How does a small protein grip a surface that combines an exposed strand edge, a helix face of mostly small side chains, and loops studded with arginine? Backbone groups need hydrogen-bond partners, nonpolar patches need cover, and charges need either water or an opposite charge. Our site belongs to a GNAT superfamily N-acetyltransferase from Actinomycetes. All structures and outcomes here are computed from a structural model, so they are plausible but have not been verified by experiment.

The target sequence: MKSVKIRPAHPADASAVNELLDQLGYPQVGRAVTANRIRSWAEDPSGAAYVAEAGDNLLGVIAVHVCPFFERDGSWGRIVALVVSDRARGRGVGSRLVAAAESFAATRGCLRMEVTSADRRLDAHEFYRRRGYIDQAGRSSRFLRDLPDVDDHQDQLLPAR

The starting minibinder, 67 residues long: MKMKAKIEKKPGYIHVSVLFEREKGDFTIEENLKTMKEVQAKIAHLAEVAPELENADEDDAKYPINQ

At the start, the binder's third strand pairs with the backbone of target Val4 and Ile6. Its helix lies along target Ala99, Ser103 and Ala106, and its tail reaches target Leu82 and Phe127. Each variant makes a single swap in the parent sequence, the best design so far.

Problem: Leu46, in the binder's helix, only grazes target Ser103. What does a larger, aromatic side chain do here, in p.Leu46Phe?

Solution: Predicted binding is sharply reduced. The model cannot place this variant reliably, so there are no new contacts to interpret. The ring may be too bulky for the space between the helices.

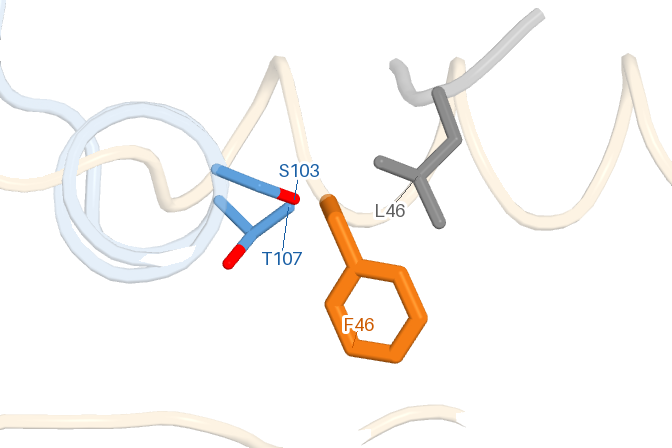
The p.Leu46Phe variant laid onto the parent's pose near target Ser103 and Thr107, with the old side chain gray, the new one orange and target residues blue. Only one of the repeated predictions is pictured each time, with dashes for its possible hydrogen bonds; the text counts only contacts that most of the models share.

Problem: Asn66, in the binder's tail, brushes target Leu24, Leu82, Ser117, Arg121 and Tyr128. How does a positive charge fare, in p.Asn66Lys?

Solution: The ranking is about the same, and Asn66 stays. Lysine makes faint contact with target Thr116 and Arg142, apparently trading one loose arrangement for another.

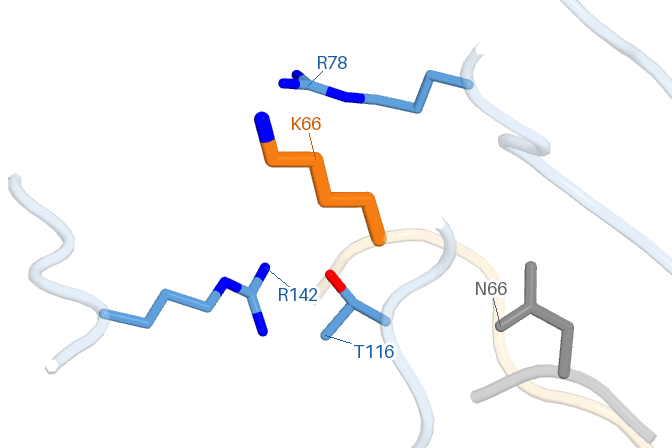
The p.Asn66Lys swap with target Arg78, Thr116 and Arg142, the old binder laid onto the new pose.

Problem: Glu31, on the binder's third strand, rests against target Tyr50 and hydrogen-bonds to it. What follows from shortening it with p.Glu31Ser?

Solution: Predicted binding is improved, and this variant becomes the parent sequence. Serine only skims target Pro8 and Tyr50, but binder Ile29 now meets target Ala100, while binder Glu38 gains packing against target Thr107 and a salt bridge to Arg108. Binder Glu52 also leaves the like-charged target Glu102, though some contacts go, including binder His45's hydrogen bond to target Ser103. A smaller residue may let the whole binder settle more comfortably.

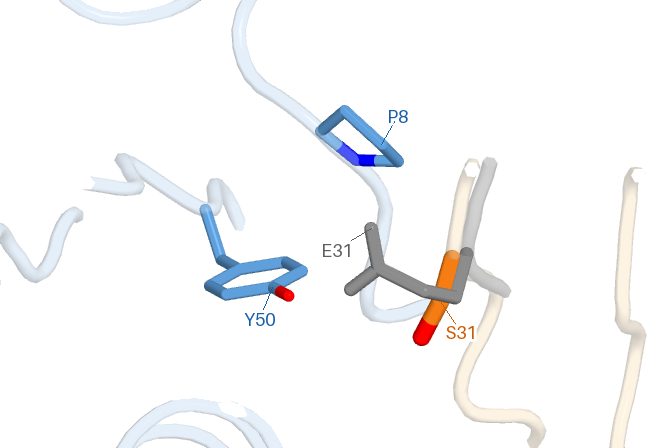
The p.Glu31Ser swap beside target Pro8 and Tyr50.

Problem: Tyr63, in the binder's tail, leans on target Asp123. What happens when p.Tyr63Leu removes its ring and hydroxyl?

Solution: Predicted binding is essentially unchanged, so Tyr63 is kept. Leucine finds target Leu82 and Phe127, and binder Ile65 picks up target Val83, while binder Asn66 leaves target Ala81. The new nonpolar contacts seem to do no more than replace what is lost.

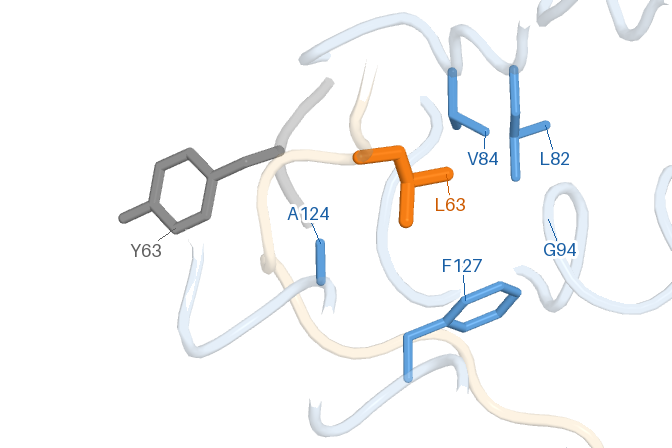
The p.Tyr63Leu swap with target Leu82, Val84, Gly94, Ala124 and Phe127, the old binder superimposed on the new pose.

Problem: Glu38, in the binder's helix, lies against target Thr107 and forms a salt bridge with Arg108. What does a shorter acid do, in p.Glu38Asp?

Solution: It ranks about level with the parent sequence and is not adopted. Aspartate keeps both interactions, which suggests that either length can deliver the charge. Elsewhere, binder Glu52 loses its salt bridge to target Arg131 and binder Tyr63 leaves target Asp123, at no evident cost.

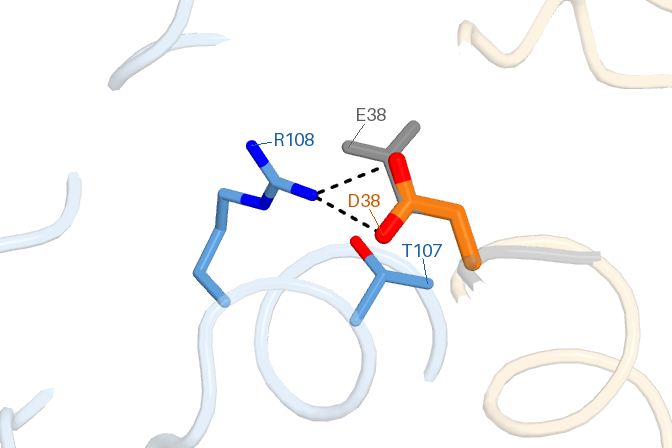
The p.Glu38Asp swap beside target Thr107 and Arg108.

Problem: Pro11 sits in a binder loop with no lasting target contact. How does a flexible, acidic replacement perform, in p.Pro11Glu?

Solution: The calculation shows no real preference, and Pro11 remains. Glutamate finds no steady partner either, probably because it is too far from the target. Binder Asn66 loses its packing against target Ala81.

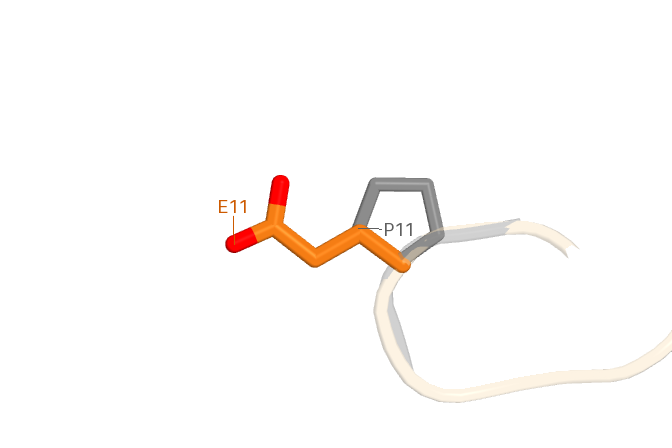
The p.Pro11Glu swap, with no target residue near enough to draw.

Problem: Pro64, in the binder's tail, lightly touches target Leu24, Leu82, Val83 and Arg121. What should we expect from p.Pro64Lys?

Solution: This variant underperforms in silico. Lysine forms a salt bridge with target Asp86, but binder Lys42 loses hydrogen bonds to target Tyr50 and the Ala100 backbone, and binder Leu46 comes off target Ala99. Proline's rigidity may help position the binder in a way that an added ion pair cannot make up for.

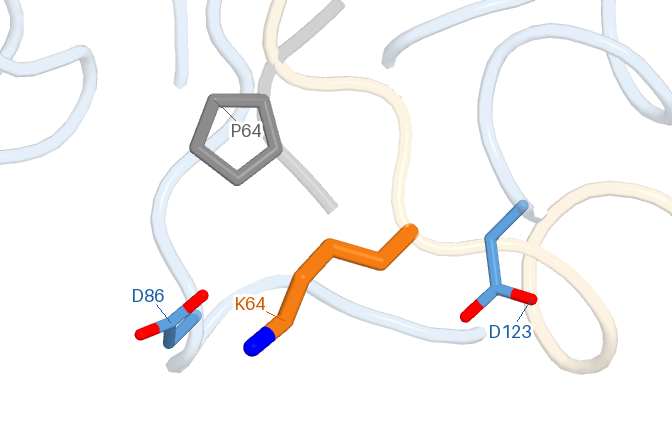
The p.Pro64Lys swap with target Asp86 and Asp123, the old binder laid onto the new pose.

Problem: Leu33, on the binder's third strand, just reaches target Thr107. What comes of giving it a much broader surface with p.Leu33Trp?

Solution: The swap is strongly disfavored by the calculation. Tryptophan presses against target Phe104, Thr107 and Arg108, yet binder Ile29 loses target Ala100. Binder Lys42 gives up its hydrogen bonds to target Tyr50 and Ala100, while its backbone gains one to Thr107. The indole likely wins its local contacts by displacing its neighbors.

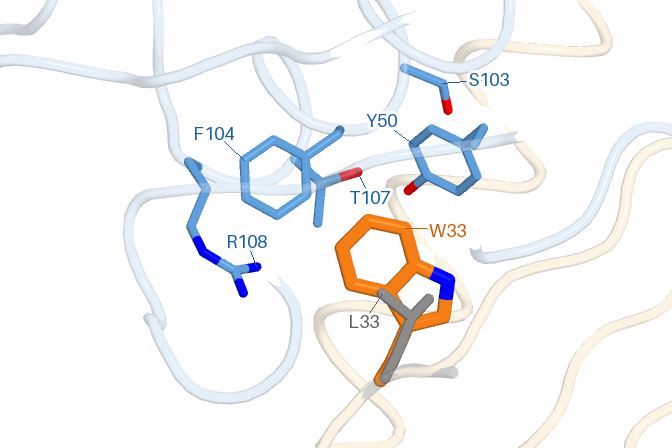
The p.Leu33Trp swap among target Tyr50, Ser103, Phe104, Thr107 and Arg108.

Problem: In the current parent sequence, binder Leu46 sits against target Ala99 and Ser103. How does a polar side chain of similar size do, in p.Leu46Gln?

Solution: It ranks lower. Glutamine keeps target Ser103 but not Ala99, and binder Lys42 loses its hydrogen bonds to target Tyr50, Ala100 and Ser103. New contacts from binder His45 and Tyr63 do not compensate. Together with the phenylalanine result, this suggests a spot suited to a medium-sized nonpolar residue.

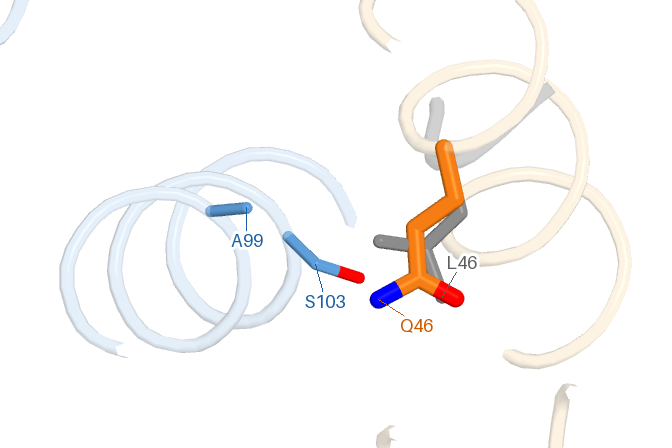
The p.Leu46Gln swap facing target Ala99 and Ser103.

Problem: Binder Leu33 has only marginal contact with target Thr107. What if p.Leu33Ala trims it to a methyl group?

Solution: Predicted binding is reduced. Alanine has no stable contact with the target, and the same Lys42 hydrogen bonds disappear, although binder Leu53 gains a backbone hydrogen bond to target Arg96. Since both larger and smaller residues lose ground, leucine may act as a spacer or support the binder's own fold.

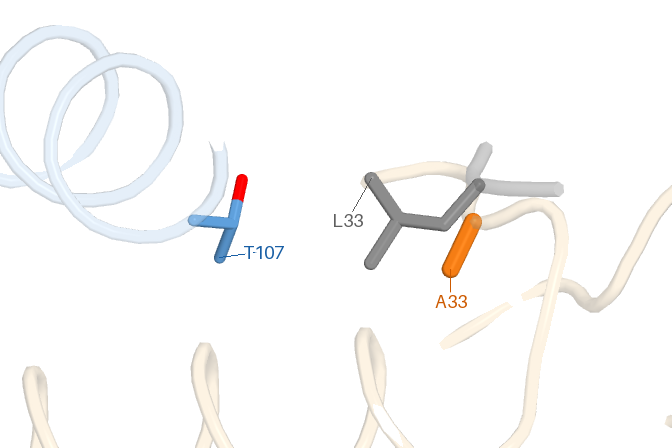
The p.Leu33Ala swap near target Thr107.

Problem: Glu58, in the binder's helix, has no regular partner on the target. What does reversing its charge with p.Glu58Lys do?

Solution: Predicted binding stays about the same, as does the choice of parent sequence. Lysine also lacks a steady partner, though binder Asn66 gains a hydrogen bond to the backbone of target Ile79. Position 58 probably faces solvent, where either charge is acceptable.

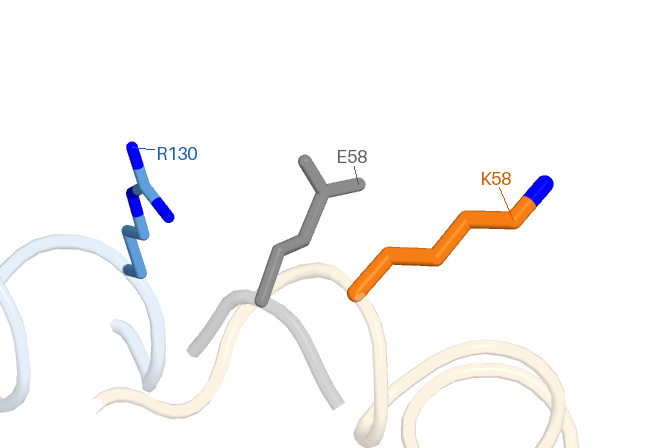
The p.Glu58Lys swap with target Arg130.

Problem: Binder Ser31 makes glancing contact with target Pro8 and Tyr50, both of which offer nonpolar surface. How does p.Ser31Leu fare?

Solution: It ranks far lower, and no dependable bound arrangement emerges, so contacts cannot explain the result. Serine has now outperformed both glutamate and leucine in silico, which suggests limited room at this position.

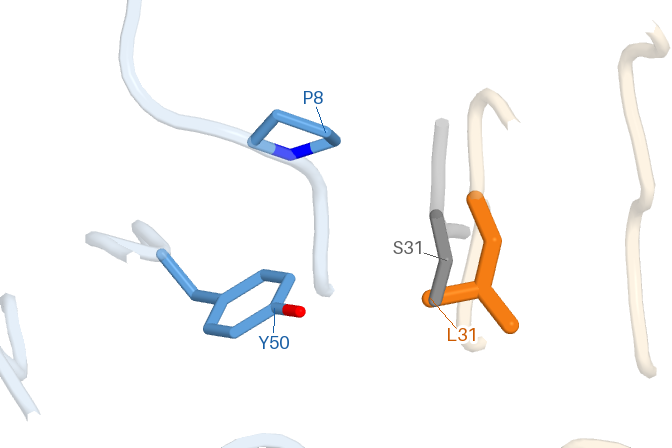
The p.Ser31Leu swap beside target Pro8 and Tyr50.

Problem: Asp57, late in the binder's helix, rests on target Arg91 and forms a salt bridge with Arg96. What is the effect of p.Asp57Pro?

Solution: The calculation disfavors it. Proline touches target Arg130 instead, and binder Glu38, Lys42 and Leu46 lose contacts with target Thr107, Ala100 and Ala99, respectively. Proline removes both the charge and a backbone hydrogen-bond donor, so the lost salt bridge, a distorted helix or both could be responsible.

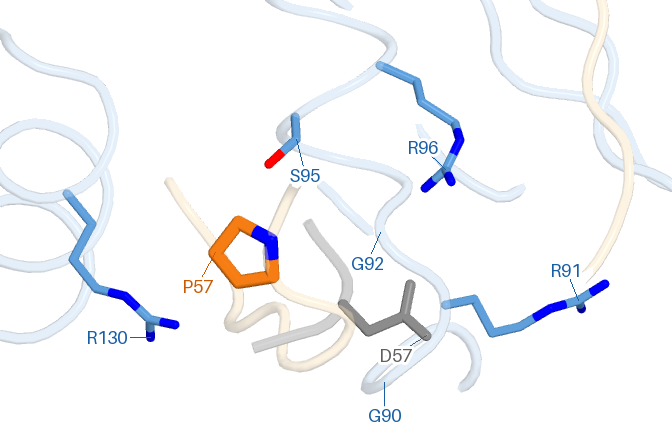
The p.Asp57Pro swap with target Gly90, Arg91, Gly92, Ser95, Arg96 and Arg130.

Problem: Binder Tyr63 lies against the acidic target Asp123. What happens with a basic residue there, in p.Tyr63Lys?

Solution: Predicted binding is reduced. Lysine settles against target Val84 and forms no salt bridge with Asp123. Binder Ile29 loses target Ala100, and binder Lys42 loses its hydrogen bonds to target Tyr50 and Ala100. Because leucine is tolerated here, the likely trouble is the positive charge in a region of arginines and nonpolar side chains.

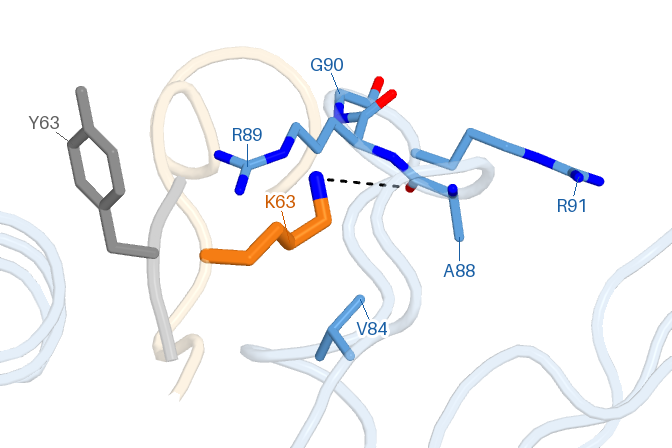
The p.Tyr63Lys swap with target Val84, Ala88, Arg89, Gly90 and Arg91, the old binder superimposed on the new pose.

Problem: Ile29, on the binder's pairing strand, contacts target Ile6 and Ala100. How does removing a single carbon, in p.Ile29Val, affect the ranking?

Solution: The variant ranks lower. Valine keeps target Ile6 but misses Ala100. Binder Asp59 also loses a salt bridge to target Arg130, and binder Asn66 shifts from target Ala81 to Arg121. Isoleucine's extra reach seems to let it span the target's strand and helix.

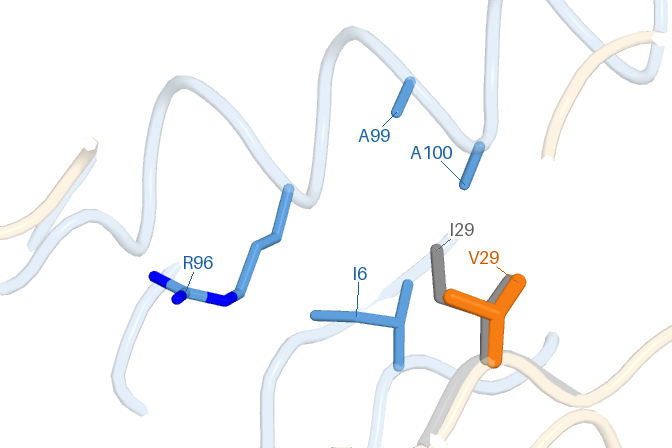
The p.Ile29Val swap among target Ile6, Arg96, Ala99 and Ala100.

Problem: Lys42, in the binder's helix, hydrogen-bonds to target Tyr50, Ser103 and the Ala100 backbone, and lies along Ser103 and Thr107. What does an aromatic ring do in its place, in p.Lys42Phe?

Solution: It outperforms the parent sequence in silico and is carried forward. Phenylalanine covers target Ser103, Phe104 and Thr107, and its backbone hydrogen-bonds to Ser103. Binder Ser31 now packs against and hydrogen-bonds to target Tyr50, and binder His45 bonds to target Glu102. Some contacts are lost, including binder Glu30's salt bridge to target Lys5. The ring plausibly fills this space without the cost of stripping water from a charged amine.

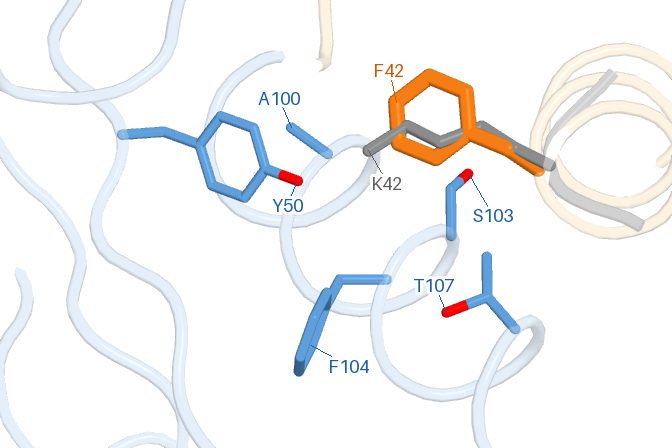
The p.Lys42Phe swap among target Tyr50, Ala100, Ser103, Phe104 and Thr107.

The best design overall is p.Glu31Ser/p.Lys42Phe. It ranks far higher than the starting design, and its interface is predicted with confidence.

Its sequence: MKMKAKIEKKPGYIHVSVLFEREKGDFTIESNLKTMKEVQAFIAHLAEVAPELENADEDDAKYPINQ

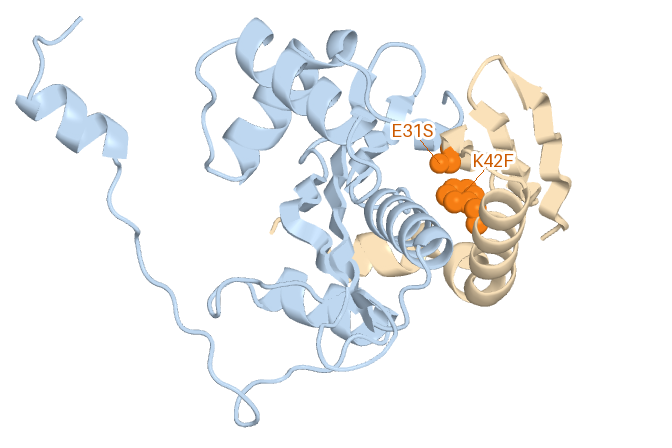
The final complex, with the target pale blue, the binder pale orange and the side chains that differ from the start as orange spheres.

What, then, does this target want? The predictions favor a binder strand whose Thr28 and Glu30 backbones pair with target Val4 and Ile6, with isoleucine at 29 reaching target Ala100 and a small polar residue at 31 beside target Tyr50. Against the target's helix, they favor an aromatic ring at binder position 42 and leucines at 33 and 46.

Around that center, the modelled binder pairs an acid of either length at 38 with target Arg108, and aspartate at 57 with target Arg96. Binder Asp60 hydrogen-bonds to the backbone of target Gly92 through Gly94, and binder Ile65 covers target Leu82, Val84 and Phe127, though no swap tests either position. The swaps at binder positions 11, 58 and 66 make little computed difference.

The predictions disfavor extra bulk at binder positions 31, 33 and 46, trimming at 29 or 33, a polar amide at 46, proline at 57, and lysine at 63 or 64. Across these variants, a new local contact is a poor guide to predicted binding until we check what happens to the rest of the interface.